Side-chain replacements in a nanobody directed at acyl carrier protein

The starting design was a nanobody of 123 residues, modelled with all three of its complementarity-determining regions (CDRs) against an acyl carrier protein from Bacillota. All structures and binding outcomes described here were computed, not measured.

Target sequence: MDYLETVIDLISKNLEVPKEKLNAQTDIVNDLDADSLDLVEMVMNIEDEFDIQIDDDVLVNLHTIGDVARELEELDTNR

Starting nanobody sequence: QVQLQESGGGLVQAGGSLRLSCTASGRTNAIMATGWFRQAPGKEREFVATVDVLRGRTDYADSVKGRFTISRDNAKNTVYLQMNSLKPEDTAVYYCAAGIRFVGVRVEDYDYWGQGTQVTVSS

Folding the sequences together gives this model.
Amino acid sequence: MDYLETVIDLISKNLEVPKEKLNAQTDIVNDLDADSLDLVEMVMNIEDEFDIQIDDDVLVNLHTIGDVARELEELDTNR
Amino acid sequence: QVQLQESGGGLVQAGGSLRLSCTASGRTNAIMATGWFRQAPGKEREFVATVDVLRGRTDYADSVKGRFTISRDNAKNTVYLQMNSLKPEDTAVYYCAAGIRFVGVRVEDYDYWGQGTQVTVSS
Repeated sequence: MDYLETVIDLISKNLEVPKEKLNAQTDIVNDLDADSLDLVEMVMNIEDEFDIQIDDDVLVNLHTIGDVARELEELDTNR
Repeated sequence: QVQLQESGGGLVQAGGSLRLSCTASGRTNAIMATGWFRQAPGKEREFVATVDVLRGRTDYADSVKGRFTISRDNAKNTVYLQMNSLKPEDTAVYYCAAGIRFVGVRVEDYDYWGQGTQVTVSS
């Protein structure tokens, strides 16, 4: 599975941002102006899609789309 | 874009209680977590407590666990710190802080800060 592409697709859909404007270095808060509802919905959608629960200790380190993809791959493949 | 105003500080005897309030204004829908930090003279600002939006989870510094309680009133955009069984060691300026991403217990995790309110605990 291409986790980076999967996360880009999910964020593009949830925030209504063209995929062409998203890459691994995109900061979800600073570059996309995501608010608290956006972030909560993103986490919930990821957790539902992959049937996982992301610990708070992991969440605090997720700043970019690339960060999310790397942690998601680790959680999904090591469960 | 977020302004924070603390209130409720003051002078209290050891063993007493105070309730601090932090009211947020501006772009309050961006706030992911609100916390309290404190700074005694000559010391670095240290974490006290935090509460987040995602799961309503709270965390506390070991030095205040069981004595302090953080809570949130979303209708008033206000976070409270109930401080019980106060000790002279709790004397400090208390700062409210808000983060617009997921935060932990570090000062650098928080993006917006209040001006601080003085808490003085006498013996």

Residues are numbered sequentially along each chain, without an antibody numbering scheme. In CDR1, Asn29 hydrogen-bonded to the target's Asp35 and Ser36, and Met32 lay against Ser36 and Leu39. From CDR2, Leu54 rested on the target's helical Val40 and Val43, while Arg55 formed salt bridges with Glu47 and Asp56, and Arg57 with Asp56. In CDR3, Ile100 covered the target's Val29, Arg101 paired with Asp27, and Phe102 sat among Leu39, Val43, Leu59 and Val60. Each variant was made from, and compared with, the baseline, meaning the best design up to that point.

1. Replacing Met32 with Leu in CDR1 gave weaker predicted binding. Methionine had lain against the target's Ser36 and Leu39, but the leucine variant could not be placed on the target with confidence. Both side chains are hydrophobic, so the flexible, unbranched shape of methionine may have mattered. The starting design remained the baseline.

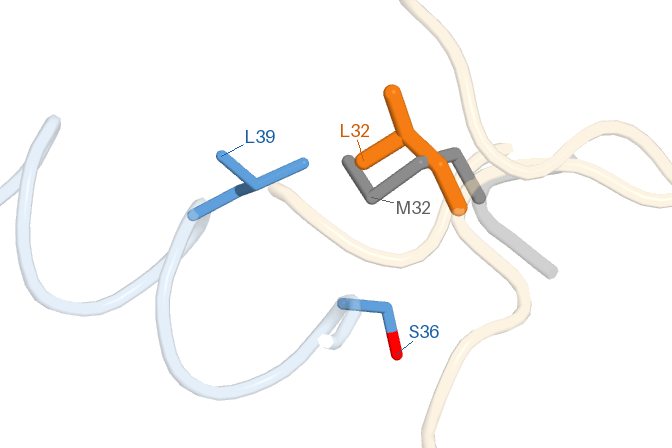
Met32 to Leu beside the target's Ser36 and Leu39, with the old side chain gray, the new one orange and target residues blue. These views use one predicted model apiece and draw its polar contacts as dashes; the text goes by what most predictions agree on, which may be fewer bonds.

2. Leu54 to Pro, in CDR2, was predicted to be harmful and was not kept. Leucine had covered the target's Val40 and Val43, and no reliable binding position emerged with proline. Its short ring probably reached less of this nonpolar surface, and may also have constrained the loop.

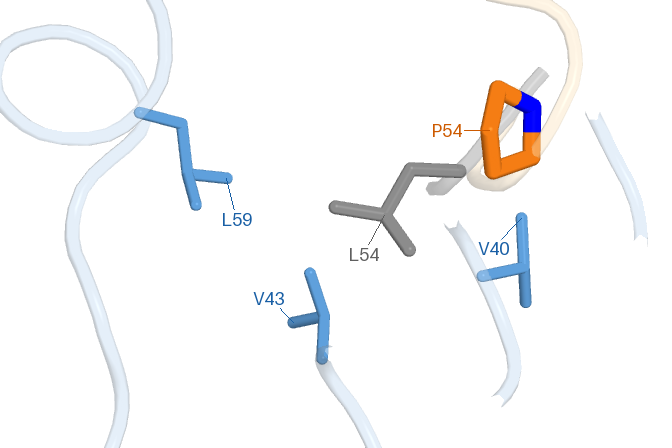
Leu54 to Pro, laid onto the earlier design's pose, with the target's Val40, Val43 and Leu59.

3. Ala30 to Thr, in CDR1, made a better predicted binder. Both residues only grazed the target's Asp35 and Ser36, and the nanobody's Arg27 lost a hydrogen bond to the backbone of target Asp33, so the contacts did not explain the gain. The Thr30 variant became the baseline.

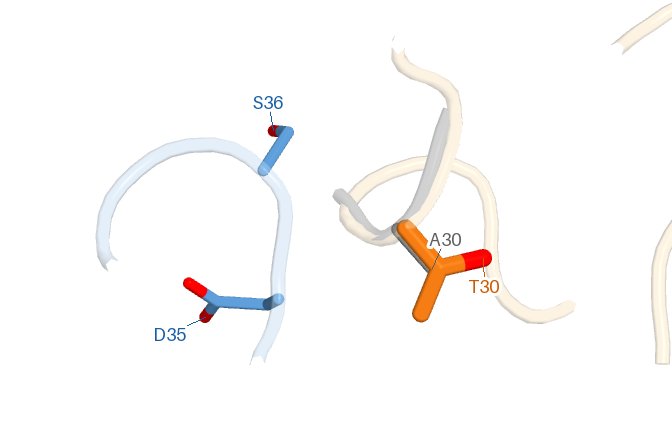
Ala30 to Thr near the target's Asp35 and Ser36.

4. On the new baseline, Met32 to Leu was again expected to hurt, and methionine stayed. This time leucine was modelled against the target's Ser36 and Leu39, the same partners that methionine had. The loss may therefore reflect how closely each side chain fitted them.

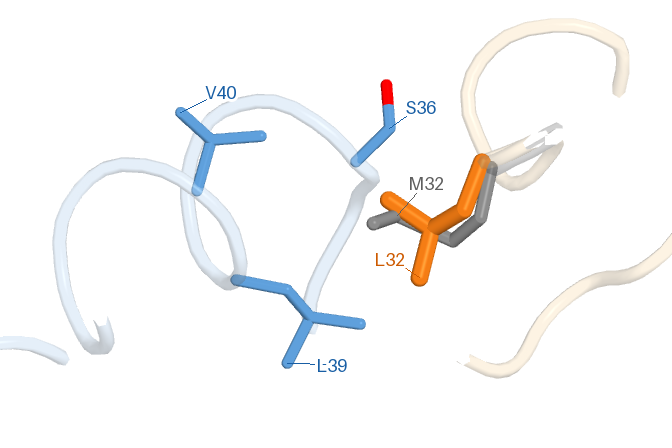
Met32 to Leu with the target's Ser36, Leu39 and Val40.

5. With Phe102 changed to Ile in CDR3, predicted binding was much weaker, and the variant was dropped. The phenyl ring had nestled against the target's Val43, Leu59 and Val60, whereas the isoleucine variant had no dependable placement. Hydrophobicity alone was apparently insufficient without a broad, flat ring.

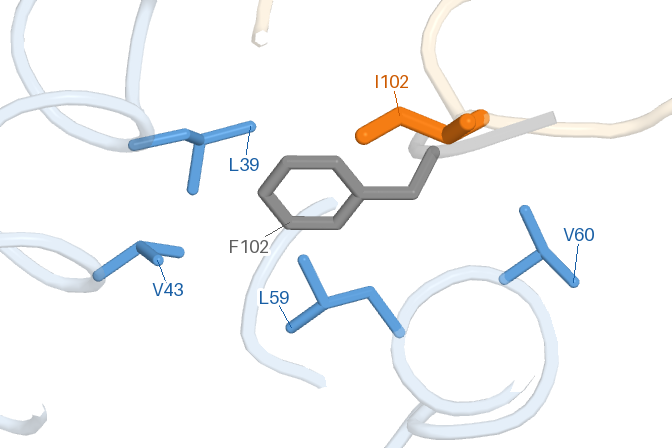
Phe102 to Ile among the target's Leu39, Val43, Leu59 and Val60.

6. Phe102 to His was predicted to diminish binding sharply and was also discarded. The arrangement of the complex became uncertain. Histidine retains an aromatic ring, but a smaller and polar one, probably ill suited to the target's Val43, Leu59 and Val60, whose side chains offer no hydrogen-bonding partners.

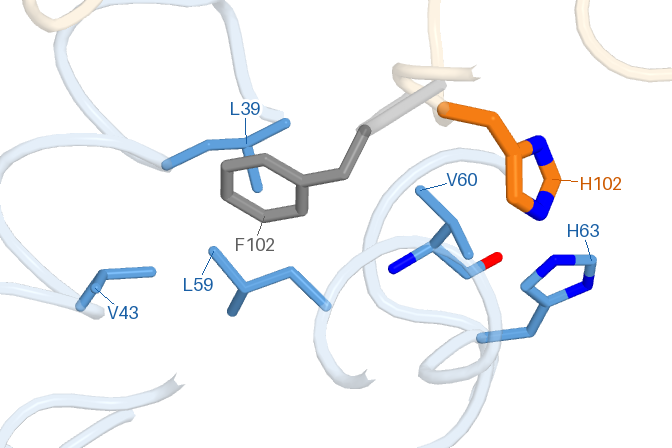
Phe102 to His, laid onto the earlier design's pose, with the target's Leu39, Val43, Leu59, Val60 and His63.

7. Phe102 to Val produced a far poorer predicted binder, again without a well-defined complex. Valine was probably too short to span the target side chains that phenylalanine had touched. Together, these replacements suggested that the site needed both size and nonpolar character, and Phe102 was retained.

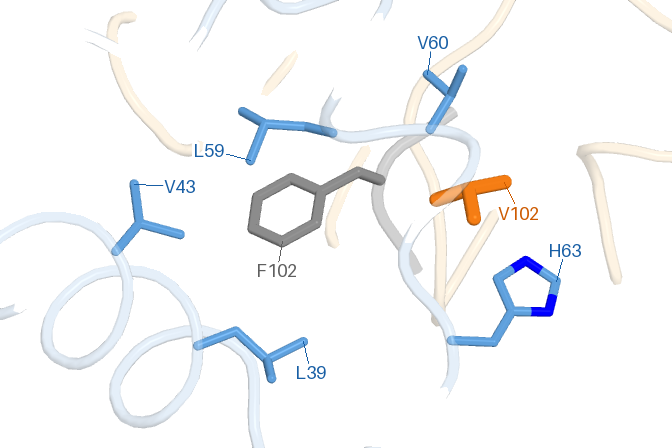
Phe102 to Val, laid onto the earlier design's pose, with the target's Leu39, Val43, Leu59, Val60 and His63.

8. Changing Asn29 to Lys in CDR1 was expected to hurt, so asparagine stayed. The hydrogen bonds from this residue's backbone to the target's Ser36 survived, but its packing against Asp35 disappeared. Although lysine might seem a natural partner for aspartate, no salt bridge formed; the shorter asparagine apparently fitted better.

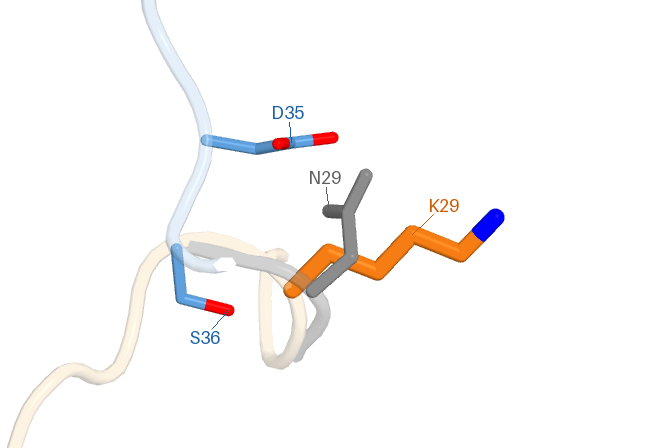
Asn29 to Lys beside the target's Asp35 and Ser36.

9. Leu54 to Phe was predicted to boost binding greatly. Phenylalanine kept leucine's contacts with the target's Val40 and Val43 and extended to Leu59. The larger ring probably buried more of the nonpolar surface, consistent with the poor result for the compact proline. An unfavorable approach between the nanobody's Asp52 and the target's Asp56 also disappeared. Phe54 joined Thr30 in the baseline.

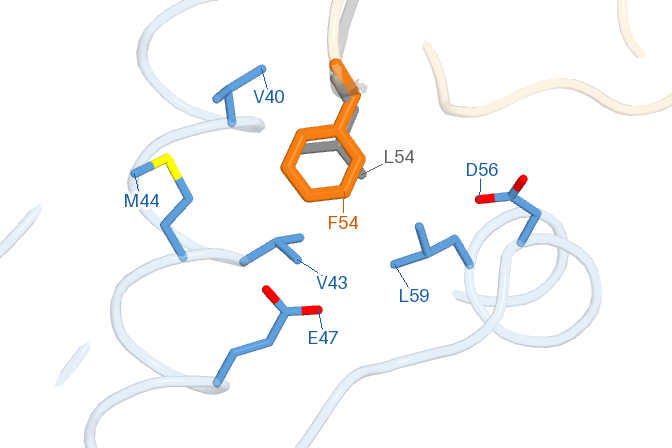
Leu54 to Phe with the target's Val40, Val43, Met44, Glu47, Asp56 and Leu59.

10. Ile100 to Met, in CDR3, was predicted to be very harmful and was rejected. Isoleucine had sat firmly on the target's Val29, while methionine only brushed Val29 and Leu39. The nanobody's Phe102 also exchanged its contact with Leu39 for one with Val60. The stiffer, branched isoleucine may have held this part of the loop in a better position.

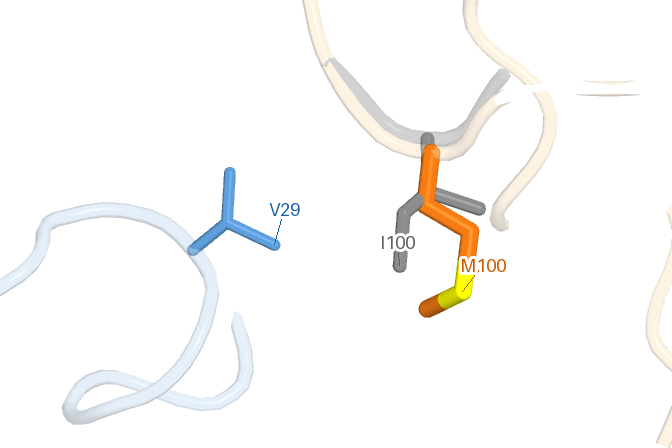
Ile100 to Met beside the target's Val29.

11. When Asp52 in CDR2 was changed to Arg, predicted binding was stronger. The aspartate had made no persistent target contact, but arginine lay against the target's Asp56 and formed a salt bridge with it, a likely source of the gain. Neighboring nanobody residues adjusted: Phe54 reached the target's Met44, Arg55 gave up its bridge to Asp56, Arg57 lost its packing there, and Asp59 came near that like charge. Arg52 was carried forward with Thr30 and Phe54.

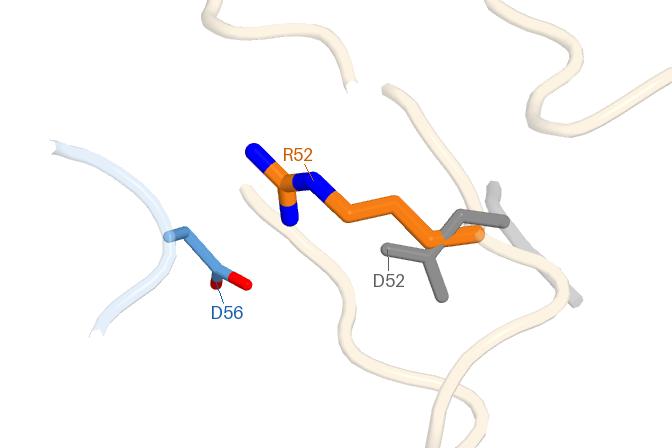
Asp52 to Arg beside the target's Asp56.

12. Met32 to Val gave a much poorer predicted binder, whose position on the target was left unresolved. The short, branched valine probably could not reproduce methionine's contact with the target's Ser36 and Leu39. As with leucine, a branched substitute fell short, and the baseline kept Met32.

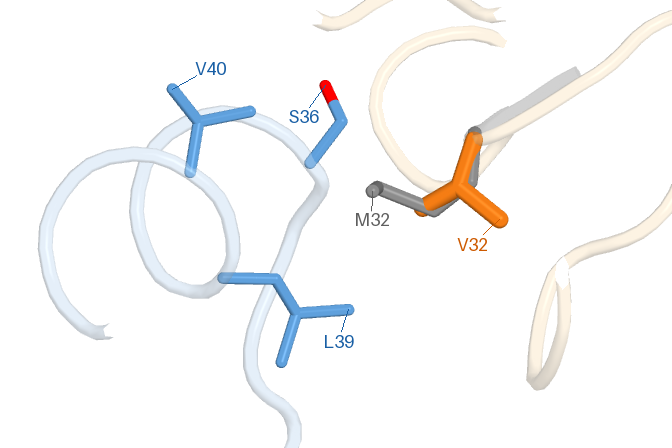
Met32 to Val, laid onto the earlier design's pose, with the target's Ser36, Leu39 and Val40.

13. Ile31 to Gly, in CDR1, was expected to hurt badly and was set aside. Isoleucine had made only glancing contact with the target's Ser36, too little to explain why the variant could not be positioned reliably. Glycine removes the side chain and frees the backbone, so it may have loosened the loop that presents Asn29 and Met32.

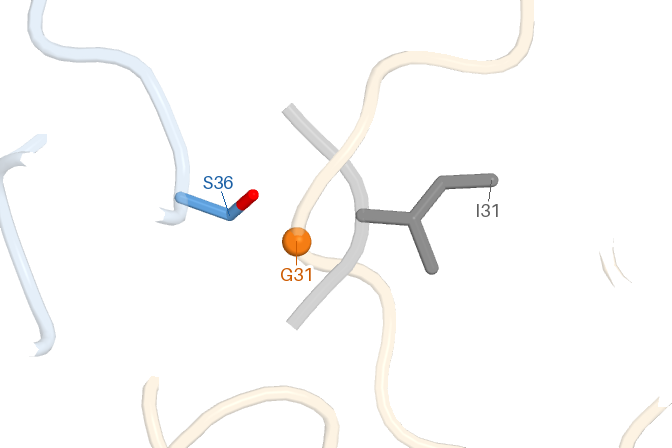
Ile31 to Gly near the target's Ser36.

14. Ile100 to Tyr was predicted to diminish binding, and isoleucine was kept. Tyrosine still rested on the target's Val29 but found no additional partner for its ring or hydroxyl group. The contacts gave no clear cause, although this result and that for methionine both suggested a preference for a compact side chain.

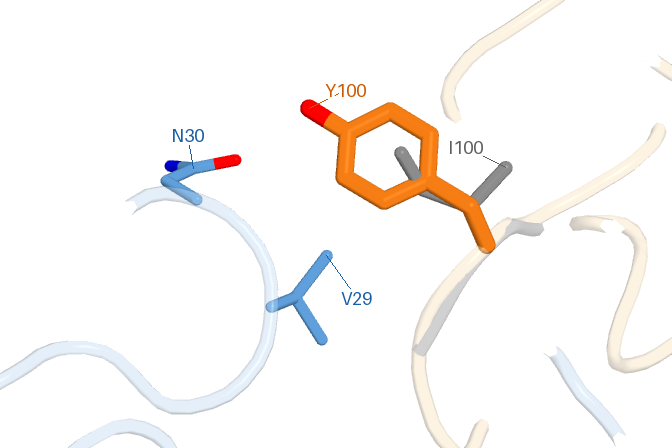
Ile100 to Tyr with the target's Val29 and Asn30.

15. Predicted binding was far weaker after Arg55 in CDR2 was changed to Trp. Arginine had formed a salt bridge with the target's Glu47, lain against Gln53 and hydrogen-bonded to the backbone of Ile54. The uncharged tryptophan made no lasting target contact, which probably accounted for much of the loss. Elsewhere, the nanobody's Phe54 slipped off Met44, while Asn29 regained contact with Asp35. Arg55 was retained.

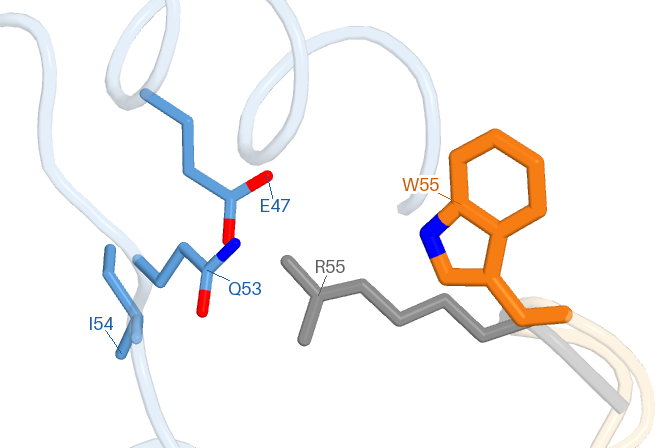
Arg55 to Trp with the target's Glu47, Gln53 and Ile54.

16. Arg57 to Lys, in CDR2, was predicted to be harmless, with binding essentially unchanged. Lysine preserved the salt bridge to the target's Asp56 and also packed against it, suggesting that either positive side chain could serve. With no clear gain, the baseline kept Arg57.

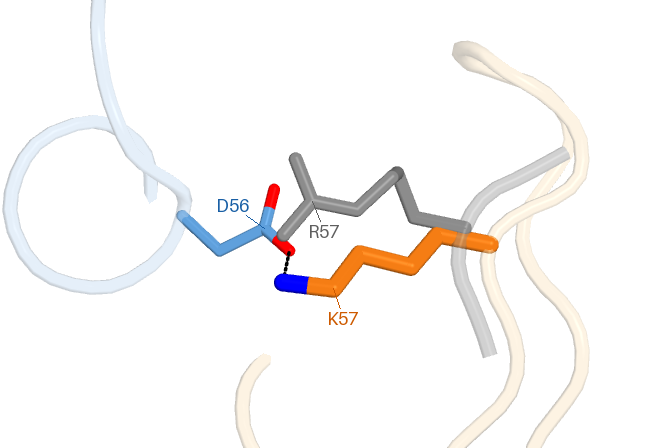
Arg57 to Lys beside the target's Asp56.

17. Arg101 to Tyr, in CDR3, left predicted binding about the same. Arginine had paired with the target's Asp27 and lain against Val29 and His63. Tyrosine gave up the salt bridge but hydrogen-bonded to Asp27 and Asn30, and packed against Asp27, Ile28, Val29 and His63. These contacts apparently compensated for the lost charge without improving on it, and Arg101 stayed.

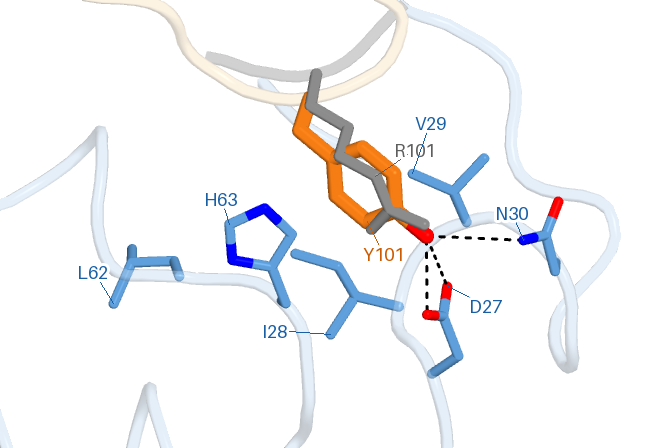
Arg101 to Tyr with the target's Asp27, Ile28, Val29, Asn30, Leu62 and His63.

The best design overall was that of variant 11, carrying Ala30 to Thr, Leu54 to Phe and Asp52 to Arg. It was a far better predicted binder than the starting design, and its interface was modelled with confidence.

Final nanobody sequence: QVQLQESGGGLVQAGGSLRLSCTASGRTNTIMATGWFRQAPGKEREFVATVRVFRGRTDYADSVKGRFTISRDNAKNTVYLQMNSLKPEDTAVYYCAAGIRFVGVRVEDYDYWGQGTQVTVSS

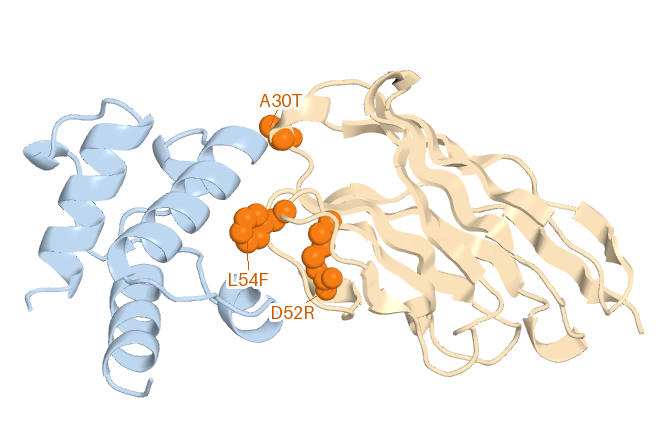
The whole final complex, with the target pale blue, the nanobody pale orange and the side chains that differ from the start shown as orange spheres.

For this target, the predictions favored large nonpolar rings on the hydrophobic surface of the helices. The nanobody's Phe54 covered the target's Val40, Val43, Met44 and Leu59, and Phe102 covered Leu39, Val43 and Leu59. The smaller or more polar residues tried at these positions fared worse. Nearby, shape appeared to matter more than bulk: unbranched Met32 was preferred against the target's Ser36 and Leu39, and compact Ile100 against Val29.

Around that surface, the predictions favored positive side chains that actually reached the target's acidic groups: Arg55 at Glu47, and Arg52 together with arginine or lysine at position 57 at Asp56. Position 101 accepted either arginine or tyrosine beside the target's Asp27. In CDR1, the preferred residues were Asn29, whose backbone bonded to the target's Ser36, along with Thr30 and Ile31, although their slight contacts did not reveal why. The changes to avoid, by these predictions, were shrinking either phenylalanine, putting a branched residue at 32 or a longer one at 100, exchanging Arg55 for tryptophan, introducing glycine at 31, and adding lysine at 29 merely because an aspartate lay nearby.